# Shaping a minibinder against a DUF1398 protein

The target was a DUF1398 domain-containing protein from Gammaproteobacteria, or possibly one domain of it. The site was a patch of helices, strands and loops where aromatic side chains mingled with charged and polar ones.

Target sequence: MIDINLLKECLNKKVSFPERIRNLSKIGIERYYVDLMKLEITYYSQDGESYVERMPIENLPALANDFNQAKVIEAIRAAQKGEIDYPAFLRNIIAAGTVSYTVYLDGEQVIYVGRKGESHTEKFHF

The starting binder, 64 residues in three helices: SKEEEFKKKFKKFMEKLENGKMTKEEAEKAYNEYAKYYLEVVDDPDENHFELMMLYLAIQRFFQ

Predicted complex (target, then binder):
Amino acid sequence: MIDINLLKECLNKKVSFPERIRNLSKIGIERYYVDLMKLEITYYSQDGESYVERMPIENLPALANDFNQAKVIEAIRAAQKGEIDYPAFLRNIIAAGTVSYTVYLDGEQVIYVGRKGESHTEKFHF
Amino acid sequence: SKEEEFKKKFKKFMEKLENGKMTKEEAEKAYNEYAKYYLEVVDDPDENHFELMMLYLAIQRFFQ
Repeated sequence: MIDINLLKECLNKKVSFPERIRNLSKIGIERYYVDLMKLEITYYSQDGESYVERMPIENLPALANDFNQAKVIEAIRAAQKGEIDYPAFLRNIIAAGTVSYTVYLDGEQVIYVGRKGESHTEKFHF
Repeated sequence: SKEEEFKKKFKKFMEKLENGKMTKEEAEKAYNEYAKYYLEVVDDPDENHFELMMLYLAIQRFFQ
């Protein structure tokens, strides 16, 4: 069972990204799913439990019909270079046709998904 | 301003990384120093983790 208080403590810690991932993994979180249509984040534990939070983001653009992988990659690279912030990143990937992305702690990757199952994967290692 | 100083440091770090002028050890050390400084001056945990996440992922792409 997810300890919601421990999860919130982990999410509020001011730590680097690899430390954040390690802390979440220690309390049993294996992945989290960001639903850009519902504006929700779902944290999934290794034992099959889940916890949903609402994203406090408003005024996002309409979703494009098609998944434009080149534009999604462009937004990711811009964010990696510090050229855009999170709201701009979300706006850009939604406008490029992204409906969700999942951060896989155990799987060490982020997968961005379009409305027809198109995807782009960004891998990482610790 | 300190925001301008952040952007300068970040840009220099990215230039070195993209030009192949850093080892993996140097990049990780610079990331930790940047993360420590950033976390001391920025109060928004979500914004902190996105920028720090994206910077970490950038390093991973260059040293895979």

All the structures and outcomes here were computed, and none was measured in an experiment. Each mutant was built on and compared with the best design so far, called the reference.

## 1. F50W and A58T

The binder's Phe50 rested against the target's Ala79, Asp85, Tyr86 and Phe89, while its Ala58 lay against Gln80. According to the prediction, F50W with A58T made the binder worse at holding the target. The model could not place this mutant reliably. Both changes added bulk to the third helix, so crowding was plausible, but neither could be blamed alone.

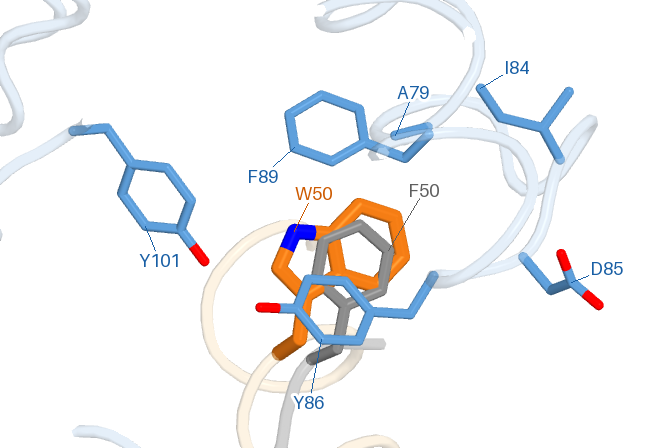
F50W beside the target's Ala79, Tyr86 and Phe89, with the old side chain in gray, the new one in orange and target residues in blue. Throughout, dashed lines are the polar contacts of just the one model drawn; the text counts only contacts that most of the models share.

## 2. Y31F and N48E

Tyr31, on the binder's second helix, touched the target's Ser16 and Pro18 and hydrogen-bonded to the backbone of Phe17. Asn48, on the third, had no steady partner. Y31F with N48E likely made a looser binder than the reference, and no dependable pose emerged. Phenylalanine lacks tyrosine's hydroxyl, so a lost hydrogen bond may have mattered, though the new charge at 48 could have too.

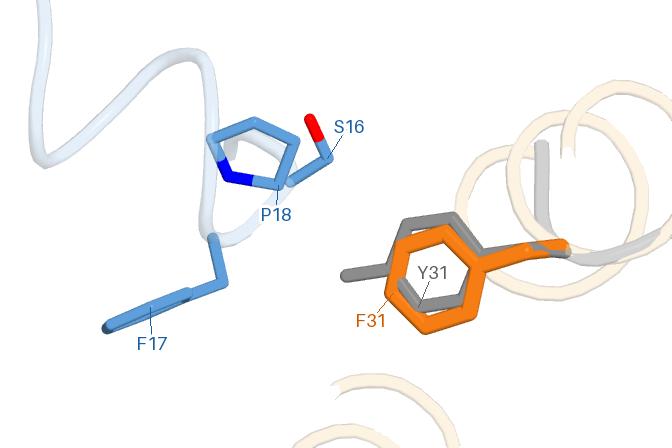
Y31F, overlaid on the reference pose, near the target's Ser16, Phe17 and Pro18.

## 3. D43K and M54W

The binder's Asp43, in a loop, formed a salt bridge with the target's Lys14, and its Met54 sat against Ala79, Gln80 and Phe89. Binding-wise, the D43K/M54W mutant was predicted to be impaired. Its position on the target was uncertain. Lysine could have repelled Lys14, and rigid tryptophan might not have fitted where methionine did.

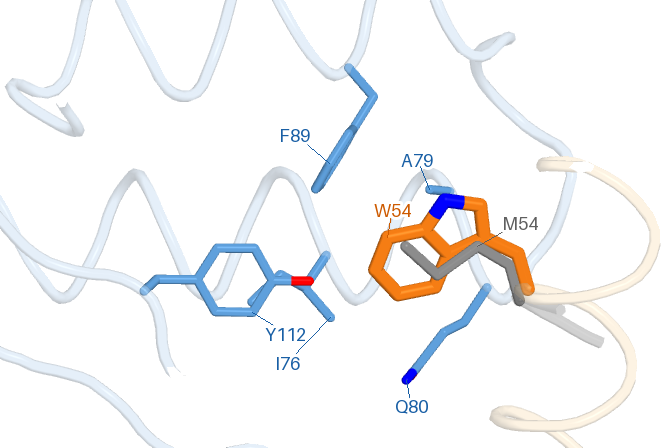
M54W near the target's Ala79, Gln80 and Phe89.

## 4. Y31V and L57F

Y31V replaced the binder's ring beside Ser16 and Pro18, while L57F replaced a third-helix leucine touching the target's Phe124. The binder bearing both was predicted to engage less tightly than the reference, with no trustworthy pose. Valine offers neither tyrosine's reach nor its hydroxyl, and a ring at 57 may have been too bulky.

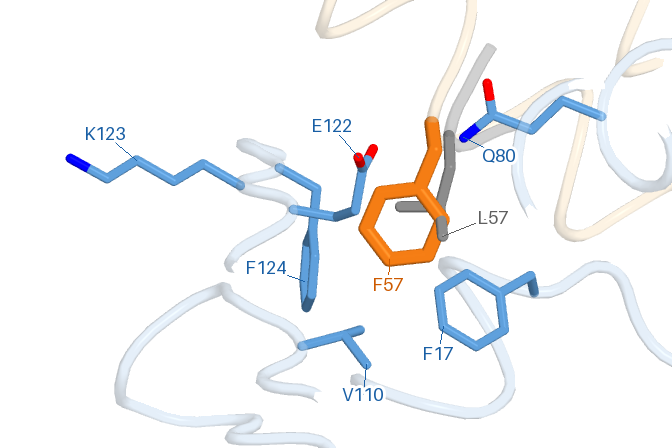
L57F, overlaid on the reference pose, near the target's Phe17 and Phe124.

## 5. Y31Q and Q60E

This mutant paired another change at Tyr31 with one at Gln60, a binder residue that touched the target's Phe124 and His125 and hydrogen-bonded to the latter's backbone. According to the prediction, Y31Q with Q60E weakened the binder's hold. No clear arrangement was found. Losing the tyrosine ring was one possible cause, and putting a charge beside Phe124 was another.

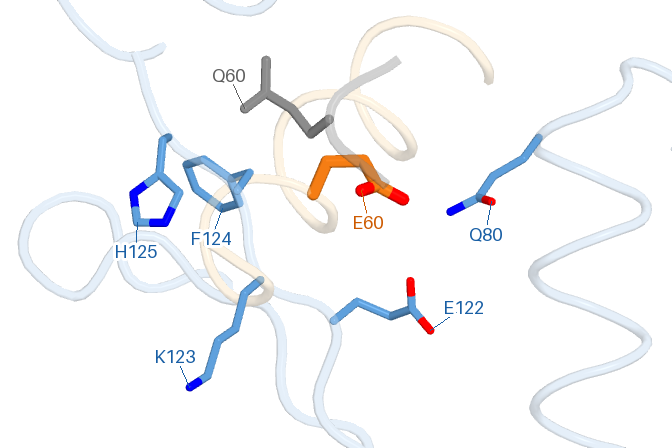
Q60E, overlaid on the reference pose, beside the target's Phe124 and His125.

## 6. E18L and F50L

Glu18, on the binder's first helix, only grazed the target's Lys81, whereas Phe50 nestled by Tyr86 and Phe89. E18L with F50L was expected to give a looser binder, and the complex could not be modelled with confidence. Phe50 seemed the likelier cause, since leucine would cover less of that aromatic patch.

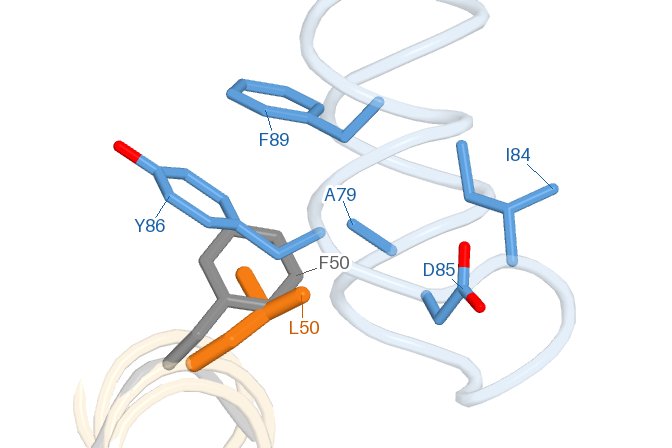
F50L, overlaid on the reference pose, near the target's Ala79, Tyr86 and Phe89.

## 7. V42I and R61N

The backbone of the binder's Val42, in the loop, hydrogen-bonded to the target's Lys14. Its Arg61 hydrogen-bonded to Gln80 and leaned on the like-charged Arg77. Predicted binding of the V42I/R61N mutant was essentially unchanged, so the reference stayed.

Both new residues only brushed their old partners, and the salt bridge from Asp43 to Lys14 disappeared. Relief from charge repulsion may have offset these losses, or the polar links may have been worth little.

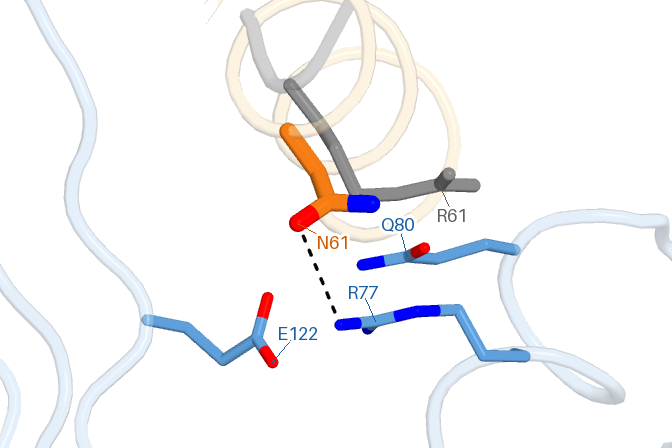
R61N near the target's Arg77 and Gln80.

## 8. M53Q

Met53, in the binder's third helix, lay against the target's Phe17. The binder bearing M53Q was predicted to engage about as tightly as the reference, and the change was not kept. Gln53 still touched Phe17, although Val42 lost its hydrogen bond to Lys14. An unbranched side chain of similar length apparently served, even with a polar tip.

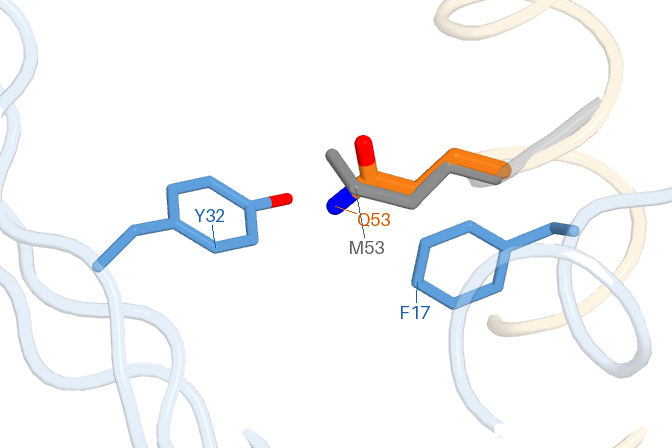
M53Q beside the target's Phe17 and Tyr32.

## 9. Y31R and F50Y

These changes altered two of the binder's rings, Tyr31 by the target's Pro18 and Phe50 by its Tyr86 and Phe89. According to the prediction, Y31R with F50Y made the binder worse at holding on, leaving its placement in doubt. Arginine may have been a poor substitute against proline, and a hydroxyl at 50 may have lacked room or a partner.

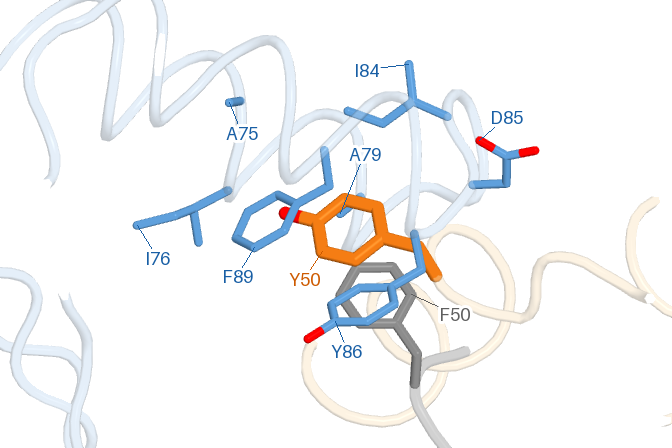
F50Y, overlaid on the reference pose, near the target's Ala79, Tyr86 and Phe89.

## 10. A35Y and M54I

Ala35, on the binder's second helix, just reached the target's Ser16, while Met54 met Ala79, Gln80 and Phe89. A35Y with M54I likely loosened binding, and the model settled on no convincing pose. Tyrosine might have overfilled the gap at 35, or branched isoleucine might have failed to follow methionine's path.

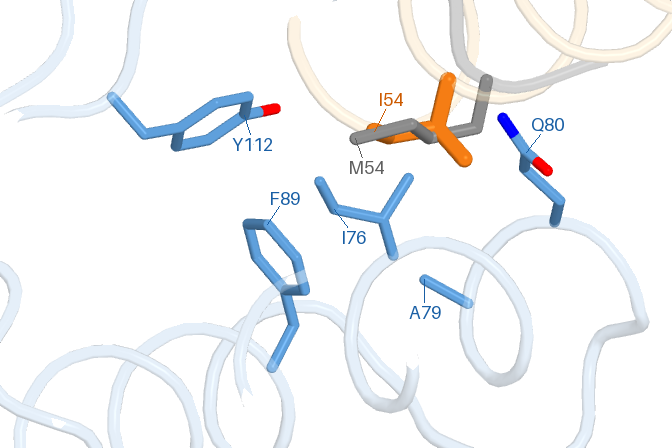
M54I near the target's Ala79, Gln80 and Phe89.

## 11. P45L and A58S

Pro45, at the start of the binder's third helix, made only glancing contact with the target's Leu11, and Ala58 sat against Gln80. Binding-wise, the P45L/A58S mutant was predicted to be improved, and it became the reference.

Leu45 reached the target's Asn12 and Lys14, while Ser58 still touched Gln80. The Asp43 salt bridge was lost, as was a hydrogen bond from the binder's His49 to the backbone of Val15. Leucine's added packing was a plausible explanation, though it was not tested alone.

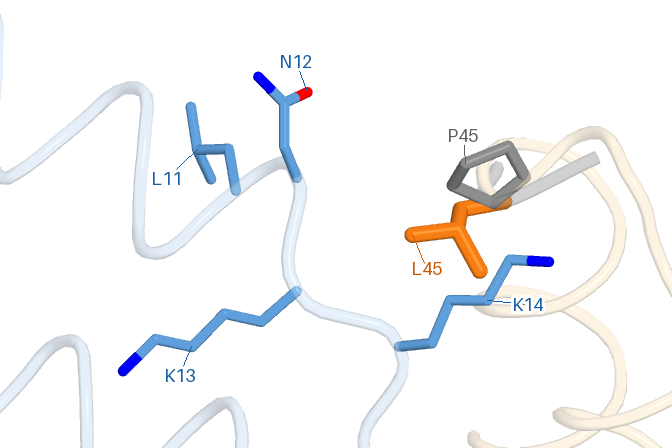
P45L beside the target's Leu11, Asn12 and Lys14.

## 12. N48L

The binder's Asn48 still had no lasting contact with the target. The binder bearing N48L was predicted to engage far more tightly than the reference, and took its place.

Leu48 settled against the target's Lys14, probably along the greasy stem of the lysine. Nearby, the binder's Asp46 gained contact with Tyr86, and its Glu47 touched Asp85 and hydrogen-bonded to the backbone of Tyr86. This single change appeared to seat the whole start of the helix better.

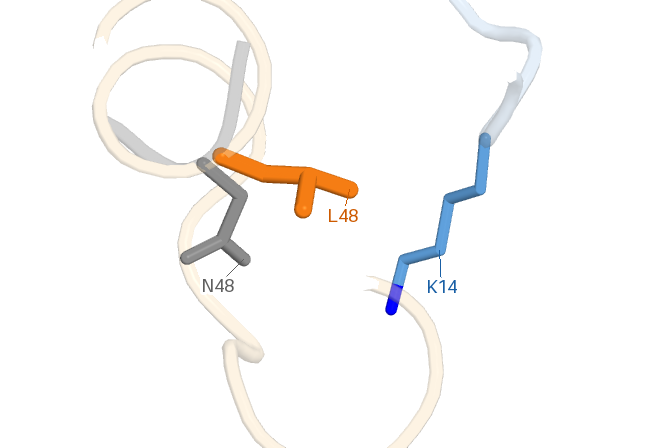
N48L beside the target's Lys14.

## 13. M53L and L57K

The binder's Met53 and Leu57, a helical turn apart, touched the target's Phe17 and Phe124 respectively. According to the prediction, M53L with L57K made the binder far worse at holding the target. No reliable pose remained. Burying lysine's charge among aromatic rings was the chief suspect, but leucine's branching at 53 could also have hurt.

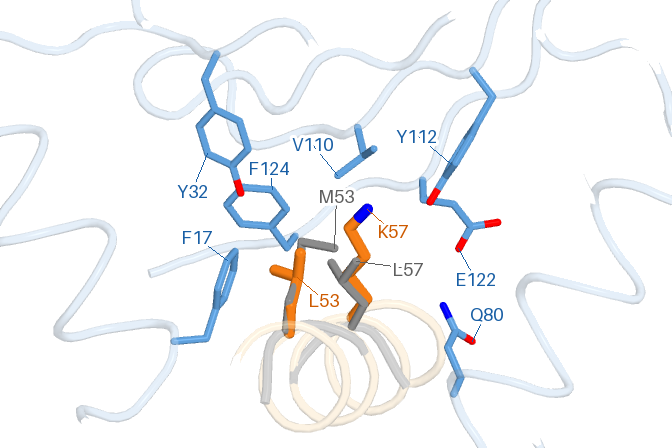
M53L and L57K, overlaid on the reference pose, near the target's Phe17 and Phe124.

## 14. D46G

Asp46, early in the binder's third helix, rested on the target's Tyr86. D46G was predicted to make a looser binder than the reference.

Gly46 hardly reached Tyr86, and Phe50 lost contact with Asp85. Asp43 regained its salt bridge to Lys14 and Arg61 its hydrogen bond to Gln80, evidently without compensating. Glycine removed a packing surface and may also have made the helix floppier.

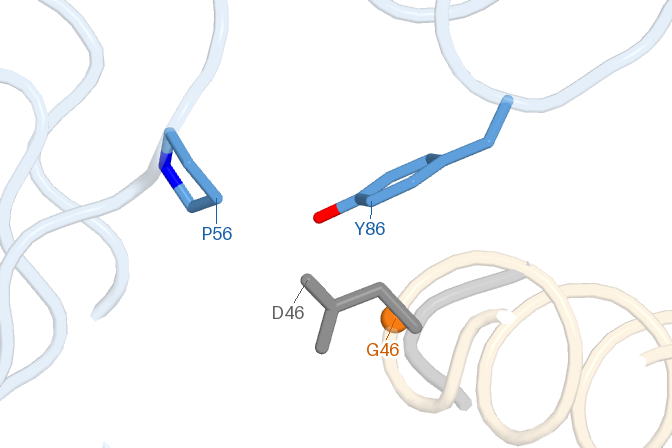
D46G near the target's Pro56 and Tyr86.

## 15. H49N and S58A

The binder's His49 touched the target's Arg20 and hydrogen-bonded to both it and the backbone of Lys13. Ser58 lay against Gln80. Predicted binding of the H49N/S58A mutant was improved, making it the new reference.

Asn49 kept the contact with Arg20 but lost the hydrogen bonds, Ala58 stayed against Gln80, and the binder's Tyr56 gained contact with His125. These contacts did not clearly explain the gain, and neither change could take sole credit.

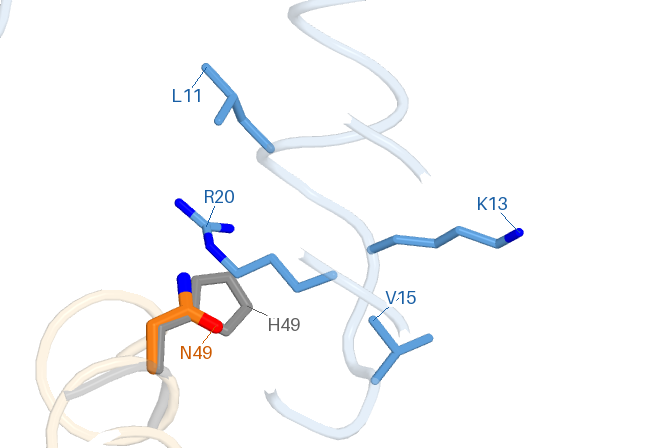
H49N near the target's Lys13 and Arg20.

## 16. V42I and Q60A

By now the binder's Val42 only skimmed the target's Lys14, while Gln60 still met Phe124 and His125, hydrogen-bonding to the latter's backbone. The binder bearing V42I and Q60A was predicted to engage more tightly, and both changes were carried forward.

Ile42 remained peripheral. Ala60 touched Phe124 and Phe126, the target's last residue, and the binder's Lys24, Glu28 and Tyr56 also gained contact with Phe126. Both Ala60 and Tyr56 were left without their links to His125. The smaller side chain probably let Phe126 tuck between the second and third helices, though Q60A was not isolated.

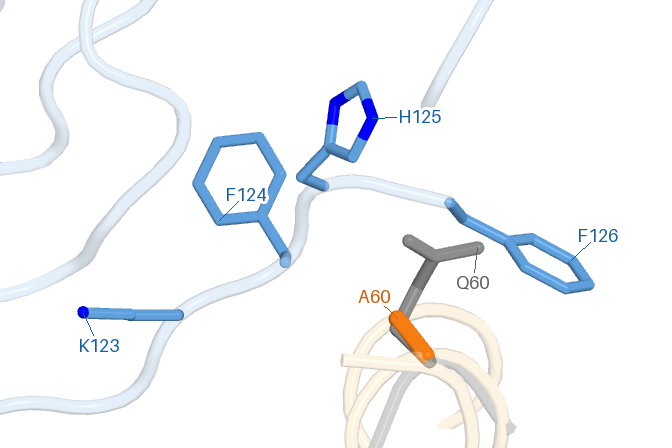
Q60A beside the target's Phe124, His125 and Phe126.

## 17. F10H and E51M

Phe10, on the binder's first helix, leaned on the target's Lys81, and Glu51, on the third, grazed Ile84 and Asp85. According to the prediction, F10H with E51M weakened the hold.

His10 kept touching Lys81 and added a hydrogen bond to its backbone. Met51 only brushed Ala79, Gly82 and Ile84, while Met54 gained contact with Ile76. The contacts offered no clear reason for the decline.

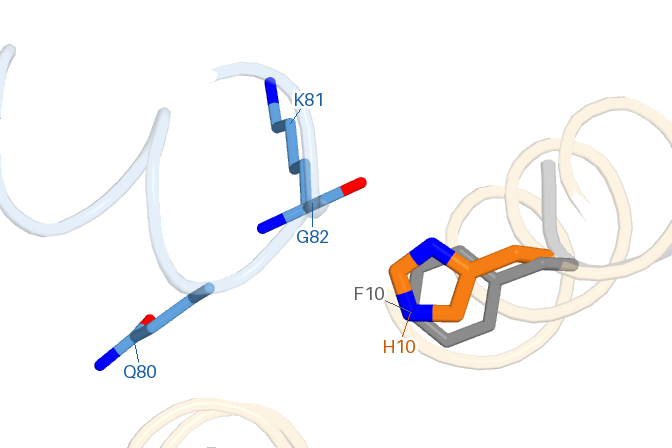
F10H near the target's Gln80, Lys81 and Gly82.

## 18. K8E and M53Q

Lys8, on the binder's first helix, had no regular target contact, and Met53 still lay on the target's Phe17. K8E with M53Q likely left the binder neither tighter nor looser, and the reference stood. Glu8 also found no partner, while Gln53 again kept the Phe17 contact, consistent with its earlier tolerance.

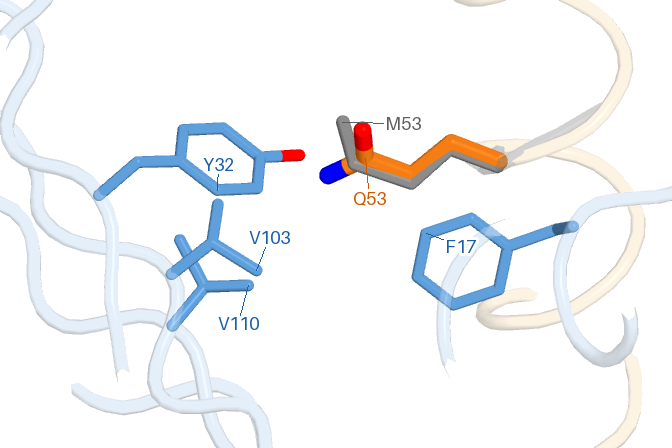
M53Q near the target's Phe17, Tyr32 and Val110.

## The final design

The best design was mutant 16, carrying V42I, P45L, N48L, H49N and Q60A, with position 58 back at alanine. It had a confidently modelled interface and was predicted to bind far better than the start.

Final sequence: SKEEEFKKKFKKFMEKLENGKMTKEEAEKAYNEYAKYYLEVIDDLDELNFELMMLYLAIARFFQ

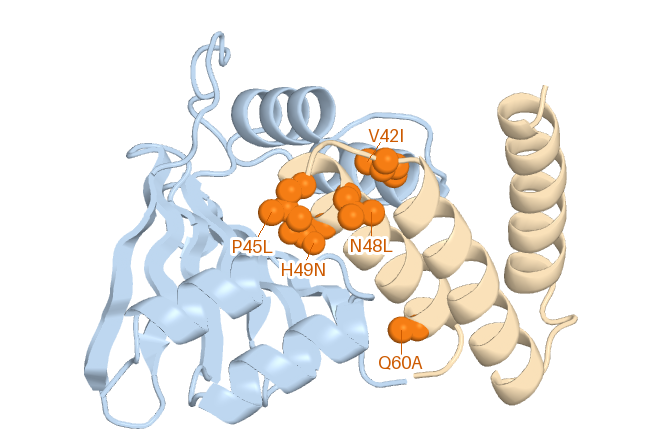
The final complex, with the target in pale blue, the binder in pale orange and side chains that differ from the start as orange spheres.

## What this target wants

The predictions favored a largely nonpolar face on the binder's third helix: Phe50 and Met54 against the target's Ala79 and Phe89, Tyr56 against Phe17 and Pro18, and Leu57 against Phe124. From the second helix, Tyr31 supplied both a ring and a hydrogen bond to the target's backbone. Every mutant altering 31, 50, 54 or 57 fared worse, although each carried two changes.

The clearest gain came from leucine at binder position 48, against the target's Lys14. Leucine at 45, asparagine at 49 and alanine at 60 also featured in favored mutants, the last apparently making room for Phe126. Position 53 accepted methionine or glutamine, and 58 accepted alanine or serine.

The predictions argued against glycine at 46 and, less directly, against extra bulk at 50 and 54 or a charge at 57. Overall they favored close packing over added polar links, since several improved mutants gave up hydrogen bonds or a salt bridge.